Q: The target is a bacterial MoaD/ThiS family protein: MNLTVFYFGLLAERRGLSEERLTTSATTPAALYAELDARHGLGLATSDFRAAVNDEFVAWDHPLSENDSVALLPPMSGG

The starting binder is a nanobody, numbered sequentially along its chain: QVQLQESGGGLVQAGGSLRLSCAASGRNSNFVTTGWFRQAPGKEREFVTAISRTGGKTNYADSVKGRFTISRDNAKNTAYLQMNSLKPEDTAVYYCAGVFGFGARRVEEYDYWGQGTQVTVSS

The two are predicted to dock like this:
């Protein structure tokens, strides 16, 4: 499955880039993040941030599709 | 500390063009949505346009559709507003704003704001 991943805030700092295209066997944001965390040492628990697919926030078990845009957003206090 | 800095404002004749820039800097400044708002004297701040970083989705107020184009350069963490066919009613202070969310069109939905840049369109 080919995806584009966007990293925001602390995740972008730890990954060292803000956007990448990648190939994965993951079918959910949870599985994708586990793979990326293992590979790059991102170090955040999924309880500490949110996933969005194609500009909509989703559950961590939301099914992914080919060419989805997946955004990983650390929690921000909006005020 | 996130900072947004608008630039490119000025005086232009009706029918002319102007390009505004919004440079974001600081930790956690790579917003999901970057928007432009404007405020004419005696009026409320109103939505002009917004662009998402992730999907390239754009959104325009009806009053500027077809004349203004928003774009962004993710590598420079900068959004641009190309304003063509300018009219005197486009005269306002233009503000850049950012948020870690989607679909935002209202002032209260944006968490981070620049200081504004003046655009004056003369006849």
């Amino acid at each position: 499955m080919n995806l584009t991943v966007f990293y925001f805030g602390l995740l972008a700092e730890r990954r060292g880039l803000s956007e990448e295209r990648l190939t994965t066997s993951a079918t959910t944001p949870a599985a994708l993040y586990a793979e990326l965390d293992a590979r790059h040492g991102l170090g955040l628990a999924t309880s500490d941030f949110r996933a969005a697919v194609n500009d909509e926030f989703v559950a961590w078990d939301h099914p992914l599709s080919e060419n989805d845009s997946v955004a990983l957003l650390p929690p921000m206090s909006g005020g | 500390q996130v900072q947004l800095q608008e630039s490119g404002g000025g005086l232009v004749q009706a029918g002319g063009s102007l390009r505004l820039s919004c440079a974001a800097s600081g930790r956690n400044s790579n917003f999901v949505t970057t928007g432009w708002f404007r405020q004419a004297p005696g009026k409320e701040r109103e939505f002009v346009t917004a662009i998402s970083r992730t999907g390239g989705k754009t959104n325009y107020a009806d009053s500027v559709k077809g004349r203004f184009t928003i774009s962004r350069d993710n590598a420079k963490n900068t959004a641009y507003l190309q304003m063509n066919s300018l009219k005197p009613e486009d005269t306002a202070v233009y503000y850049c704003a950012g948020v870690f969310g989607f679909g935002a069109r209202r002032v209260e939905e944006y968490d981070y704001w620049g200081q504004g840049t003046q655009v004056t369109v003369s006849s």

A: All structures and outcomes here are computed predictions, not measurements.

Q: Does changing the binder's Thr54 to Ser, Phe102 to Ile and Tyr112 to Asn improve binding?

A: No, predicted binding is on a par, so the starting design remains the current lead. In CDR2, Ser54 keeps threonine's hydrogen bond to target Asp55 and its contact with Phe6, but loses Phe8. In CDR3, Ile102 still lies against target Asp55 and Phe57, trading Ala52 for Leu73. Neither residue at 112 makes steady contact.

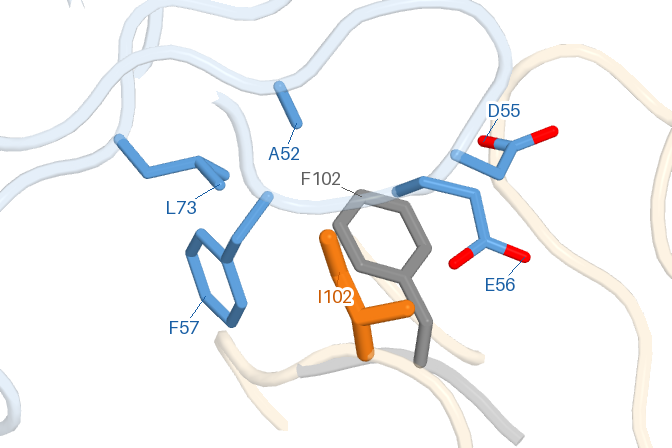
Phe102 to Ile near target Asp55, Phe57 and Leu73, with the old side chain gray, the new one orange and target residues blue. Here and below, any dashes link polar atoms that lie close in one sampled model; the discussion ignores those that don't recur across predictions.

Q: If we change Ser52 to Gly, Arg53 to Met and Gly101 to Leu, do we lose affinity?

A: Yes, predicted affinity falls. In the current lead, CDR2's Ser52 and Arg53 hydrogen-bond to target Asp55 and Ser18 respectively, which the replacement side chains cannot do. The mutant has no reliable placement, so the effects of its substitutions cannot be separated.

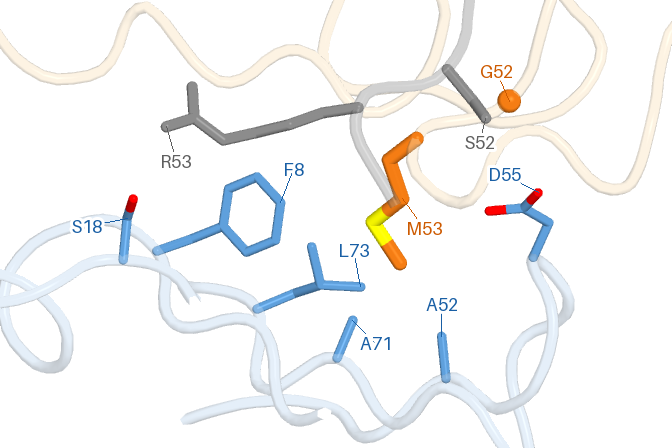
Arg53 to Met and Ser52 to Gly, with target Phe8, Ser18 and Asp55.

Q: Imagine only Gly101 to Glu. How would affinity compare?

A: It is predicted to be higher, and this becomes the current lead. Glycine at this CDR3 position makes no steady contact, whereas glutamate forms a salt bridge with target Arg50, the likely source of the gain. Binder Lys57 also picks up a hydrogen bond to the backbone of target Asp55.

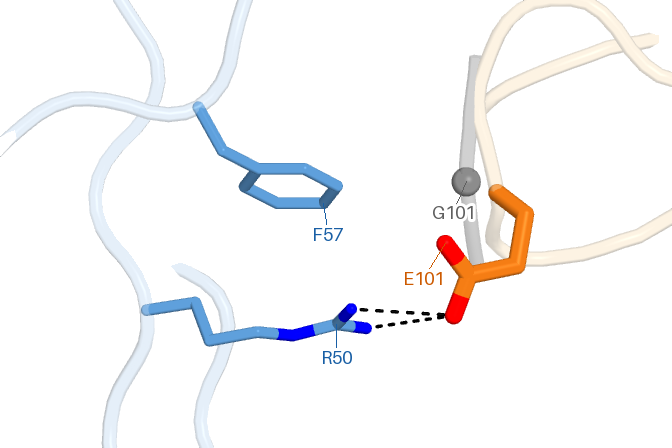
Gly101 to Glu beside target Arg50 and Phe57.

Q: Do Asn30 to Ser, Arg53 to Trp and Glu101 to Leu favour or disfavour binding?

A: They strongly disfavour it in the model, which cannot settle on a pose. CDR1's Asn30 only grazes the target, but Arg53 pairs with target Glu19 and Glu101 with target Arg50. Removing both salt bridges is a plausible cause.

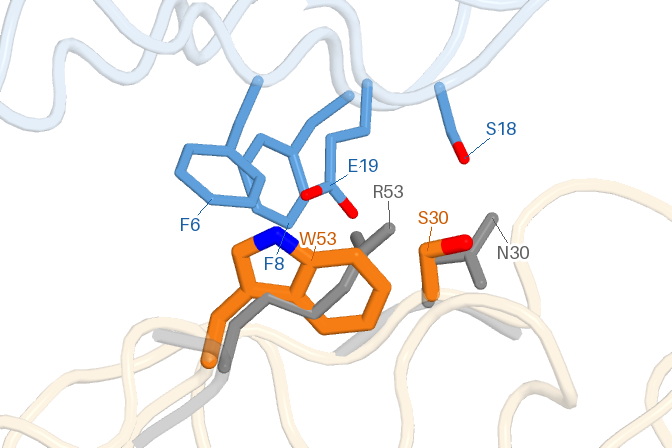
Arg53 to Trp and Asn30 to Ser near target Phe6, Phe8, Ser18 and Glu19.

Q: Is binding lost with Phe31 to Leu, Ser52 to Met and Phe100 to Leu?

A: Yes, predicted binding declines sharply. Position 31 just brushes target Phe8 either way. Met52 touches target Asp55 but lacks serine's hydrogen bond. CDR3's Phe100 rests on target Phe8 and Met76, while the smaller leucine holds no steady contact. Either loss could matter.

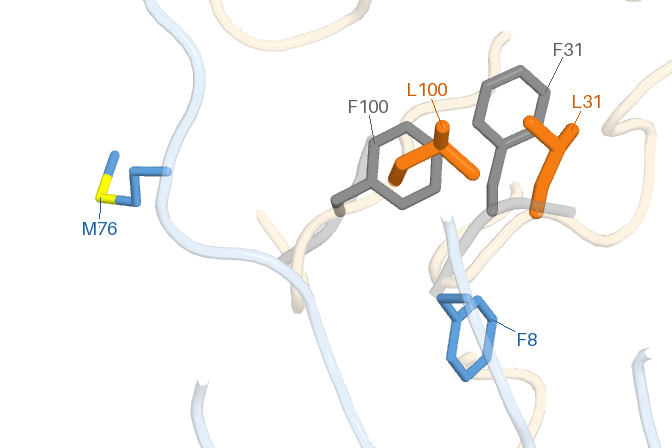
Phe100 to Leu and Phe31 to Leu, with target Phe8 and Met76.

Q: Does a mutant with Thr54 to Asn, Lys57 to Leu and Phe102 to Leu bind better than the current lead?

A: No, it is predicted to bind far worse, and its position is uncertain. The original residues all touch target Asp55, and Lys57 also forms a salt bridge with target Glu56 that leucine cannot make. Disturbing so much around one target loop may be the problem, but no single substitution can be blamed.

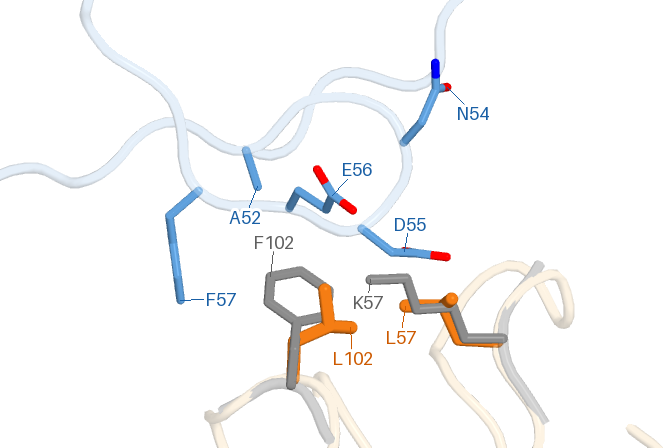
Phe102 to Leu and Lys57 to Leu, laid onto the earlier design's pose near target Asp55, Glu56 and Phe57.

Q: If we make Gly56 to Ser, do we lose affinity?

A: Yes, computed affinity falls. Glycine hardly meets target Asp55 and serine adds a hydrogen bond to it, so the contacts do not explain the decline. Perhaps this part of CDR2 needs glycine's backbone freedom.

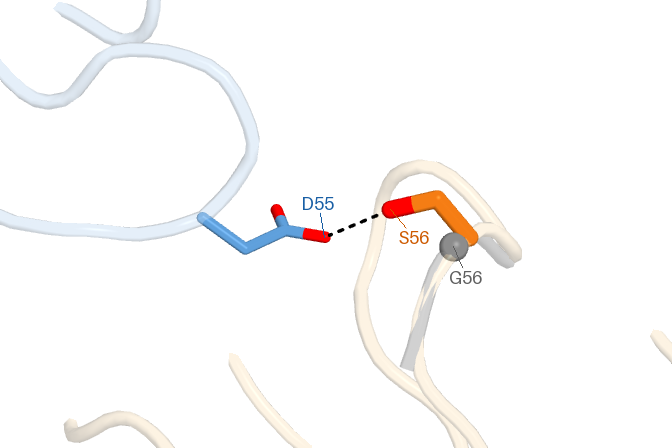
Gly56 to Ser beside target Asp55.

Q: How would affinity compare with Asn30 to Ser alone?

A: It is predicted to be roughly unchanged, and the current lead stays. Both residues only skim target Phe8 and Ser18. This suggests that the earlier mutant containing Ser30 suffered from its changes at 53 or 101.

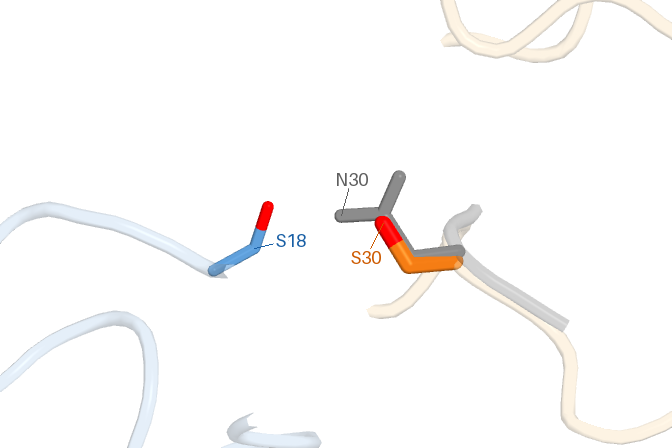
Asn30 to Ser near target Ser18.

Q: What does Phe102 to Lys do to binding?

A: It strongly disfavours predicted binding, leaving no dependable pose. Phenylalanine covers target Ala52, Asp55 and Phe57. Despite the acidic residues nearby, this spot seems to want a nonpolar side chain, probably because burying lysine's charge is costly.

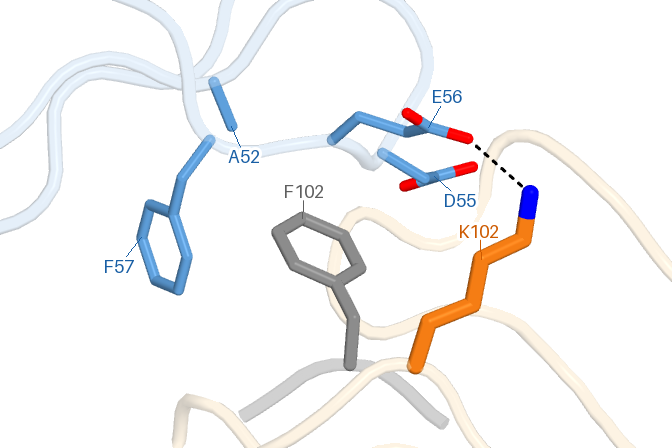
Phe102 to Lys among target Ala52, Asp55, Glu56 and Phe57.

Q: Is binding lost with Asn30 to Gln, Gly55 to Thr and Phe102 to Leu?

A: No, the model shows a gain, and all three are carried forward. The longer Gln30 hydrogen-bonds to target Ser18, which binder Arg53 releases. Where CDR2's glycine made no steady contact, Thr55 nestles against target Asn54 and Asp55 and hydrogen-bonds to the latter. Leu102 keeps target Asp55 and Phe57, exchanging Ala52 for Glu56. This mutant alone cannot show which substitution helps.

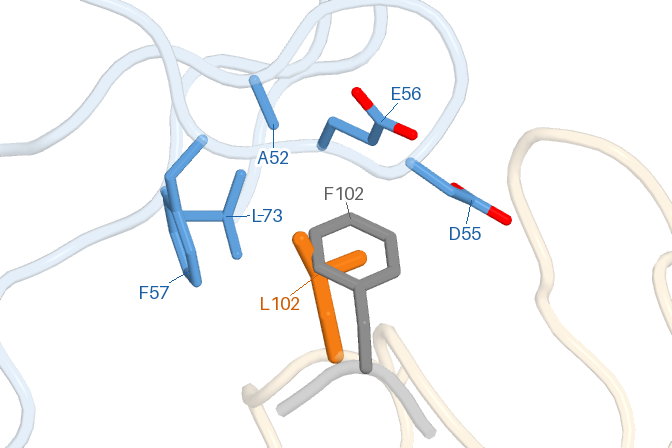
Phe102 to Leu, with target Ala52, Asp55, Glu56 and Phe57.

Q: Does Thr55 to Ser improve on the current lead?

A: No, predicted binding declines. Serine retains the hydrogen bond to target Asp55 but loses the packing against Asn54 and Asp55. Threonine's methyl group therefore appears to contribute alongside its hydroxyl.

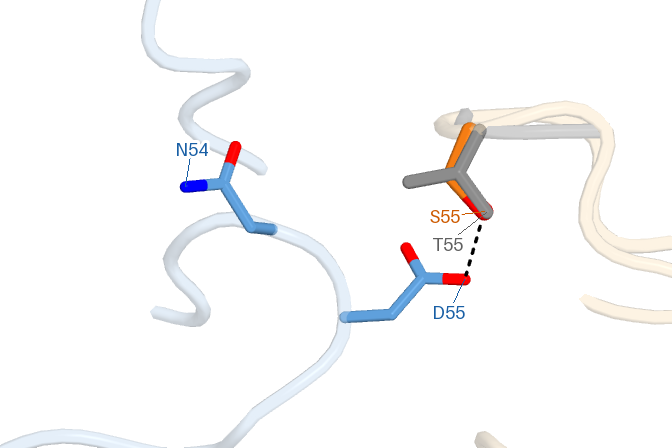
Thr55 to Ser beside target Asn54 and Asp55.

Q: Does Ser52 to Arg cost affinity?

A: Yes, modelled affinity drops, even though a salt bridge to target Asp55 replaces serine's hydrogen bond. The contacts do not account for this. One possibility is that a small hydroxyl side chain fits best where several binder residues crowd around the same aspartate.

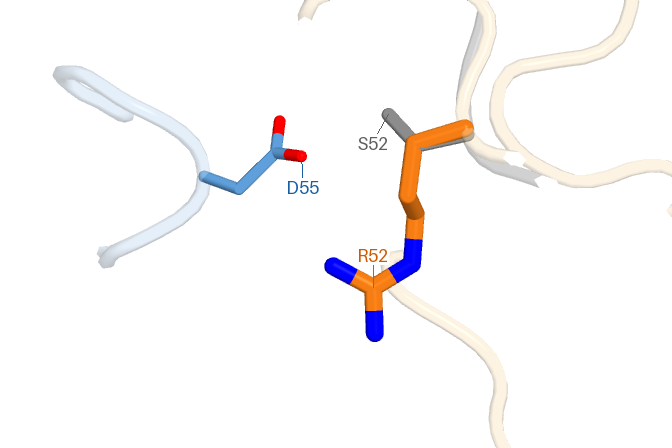
Ser52 to Arg next to target Asp55.

Q: Suppose the only difference is Val32 to Pro. How does affinity compare?

A: Predicted affinity is higher, making this the current lead. Like valine, this CDR1 proline sits on Phe8 and Leu73 of the target's sheet. Binder Phe100 now also reaches target Pro74, and Leu102 reaches Leu73. Proline may stiffen CDR1 in a shape that helps CDR3 settle.

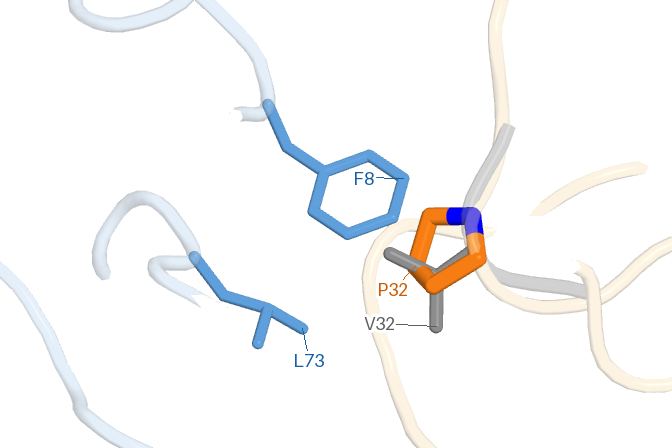
Val32 to Pro against target Phe8 and Leu73.

Q: Do Arg27 to Tyr, Thr55 to Asn and Phe100 to Asn favour or disfavour binding?

A: They are predicted to disfavour it heavily. In CDR1, Tyr27 replaces a salt bridge to target Glu13 with a hydrogen bond. Asn55 loses threonine's hydrogen bond to target Asp55 and its contact with Asn54. Asn100 touches only target Met76, giving up Phe8, Pro74 and a backbone hydrogen bond to Arg50. Any of these could contribute.

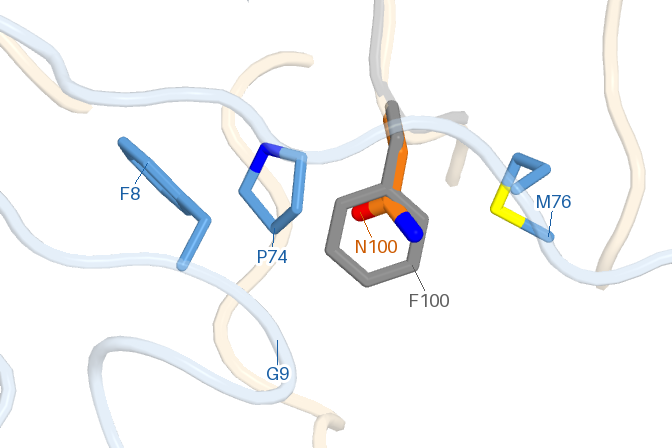
Phe100 to Asn near target Phe8, Pro74 and Met76.

Q: Is binding lost on returning Leu102 to Phe?

A: No, predicted binding is preserved, and the current lead keeps leucine. Both side chains touch target Asp55, Phe57 and Leu73, with the ring taking Ala52 in place of Glu56, although CDR1 loses its hydrogen bonds to target Glu13 and Ser18. Either hydrophobic residue seems to serve, hinting that the earlier joint gain came from Gln30, Thr55 or both.

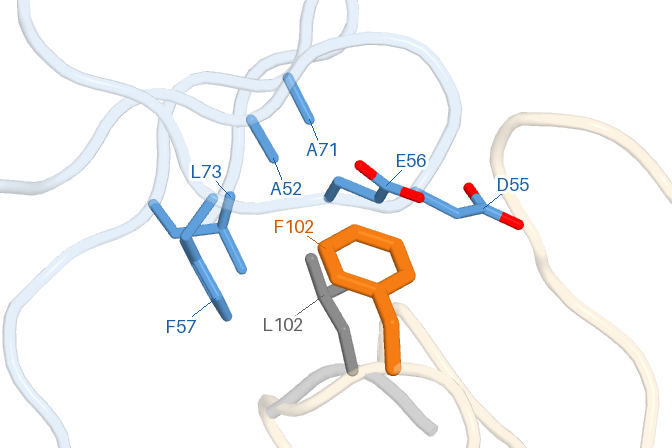
Leu102 to Phe among target Ala52, Asp55, Phe57 and Leu73.

Q: Does Thr54 to Ile improve binding?

A: Yes, predicted binding improves, and this mutant becomes the current lead. Isoleucine gives up the hydrogen bond to target Asp55 but keeps Phe6 and Phe8 and adds Ala71. A close fit to this nonpolar patch of the sheet is apparently worth more than that bond.

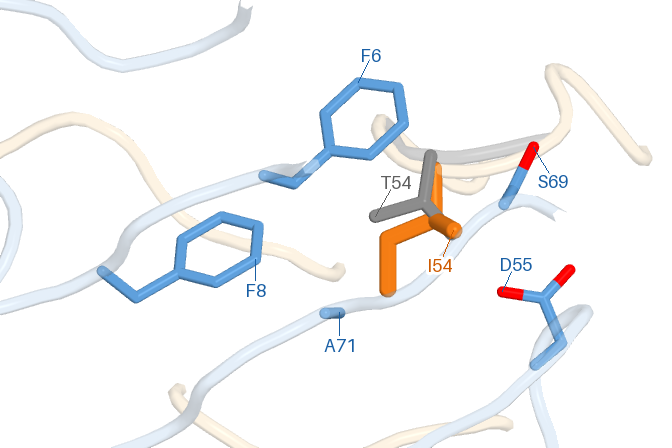
Thr54 to Ile, with target Phe6, Phe8, Asp55 and Ala71.

Q: If we make Glu101 to Pro, do we lose affinity?

A: Yes, predicted affinity falls steeply. Proline touches target Phe57 but cannot form the salt bridge with Arg50, and binder Phe100 loses its backbone hydrogen bond to that arginine too. Proline's rigidity may also distort CDR3, compounding the loss of charge.

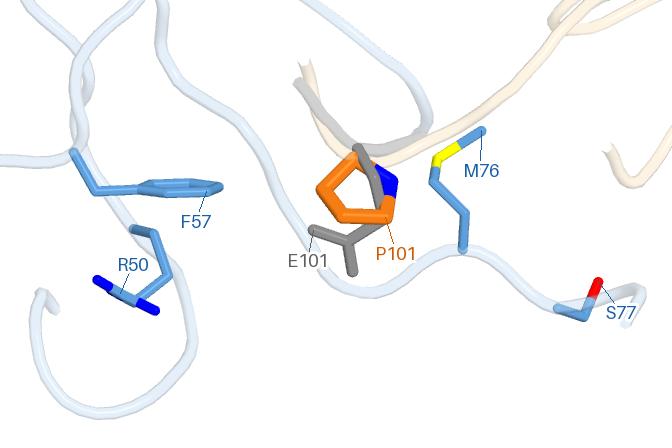
Glu101 to Pro near target Arg50 and Phe57.

Q: How would affinity compare with Ile54 to Leu?

A: It is predicted to be lower. Leucine keeps target Phe6, Phe8 and Ala71, adding contact with Asp55 and a backbone hydrogen bond to Ser69, but binder Leu102 loses target Leu73. The contacts give no clear explanation; isoleucine's branching near the backbone may simply fit better.

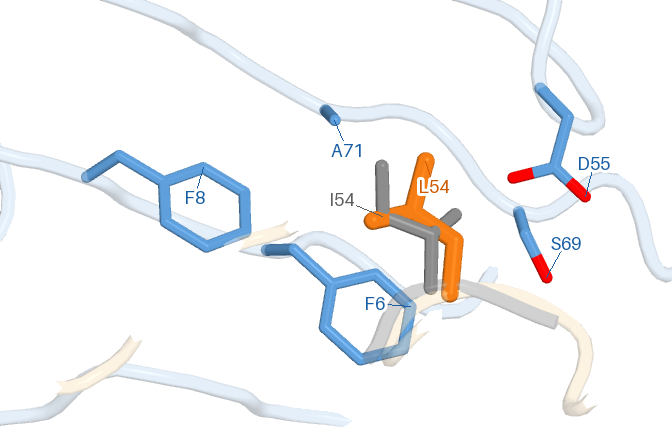
Ile54 to Leu beside target Phe6, Phe8, Ser69 and Ala71.

Q: Which design is best overall?

A: The one carrying Asn30 to Gln, Val32 to Pro, Thr54 to Ile, Gly55 to Thr, Gly101 to Glu and Phe102 to Leu. It has a confidently modelled interface and is predicted to bind far better than the starting design.

Its sequence is: QVQLQESGGGLVQAGGSLRLSCAASGRNSQFPTTGWFRQAPGKEREFVTAISRITGKTNYADSVKGRFTISRDNAKNTAYLQMNSLKPEDTAVYYCAGVFELGARRVEEYDYWGQGTQVTVSS

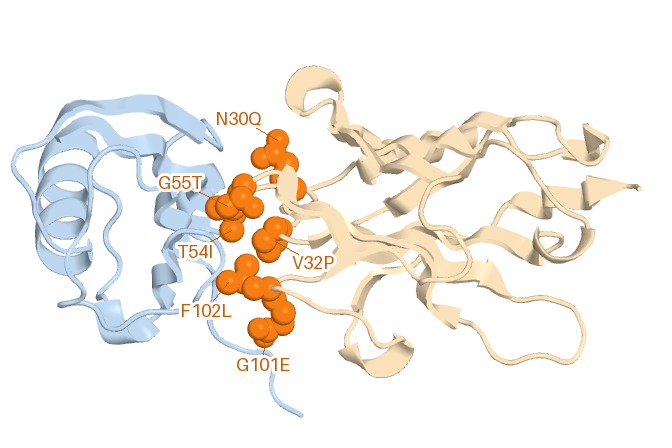
The final complex, with the target pale blue, the binder pale orange and side chains that differ from the start as orange spheres.

Q: What does this target want from a binder?

A: The predictions favour well-fitted nonpolar side chains over the target's Phe6, Phe8, Ala71, Leu73 and Phe57: proline at binder position 32, isoleucine at 54, and leucine or phenylalanine at 102. Phe100 also covers this surface and looks worth keeping, though it is only ever replaced alongside other changes.

Around that patch, they favour glutamate at 101 to pair with target Arg50, and the small hydroxyl side chains of Ser52 and Thr55 to engage target Asp55. Binder Arg27 and Gln30 meet target Glu13 and Ser18, though their individual value is untested.

The predictions argue against lysine at 102, proline at 101, arginine at 52, leucine at 54 and serine at 55 or 56. An extra hydrogen bond or salt bridge does not guarantee better predicted binding, since the side chain must also suit the space and the loop that carries it.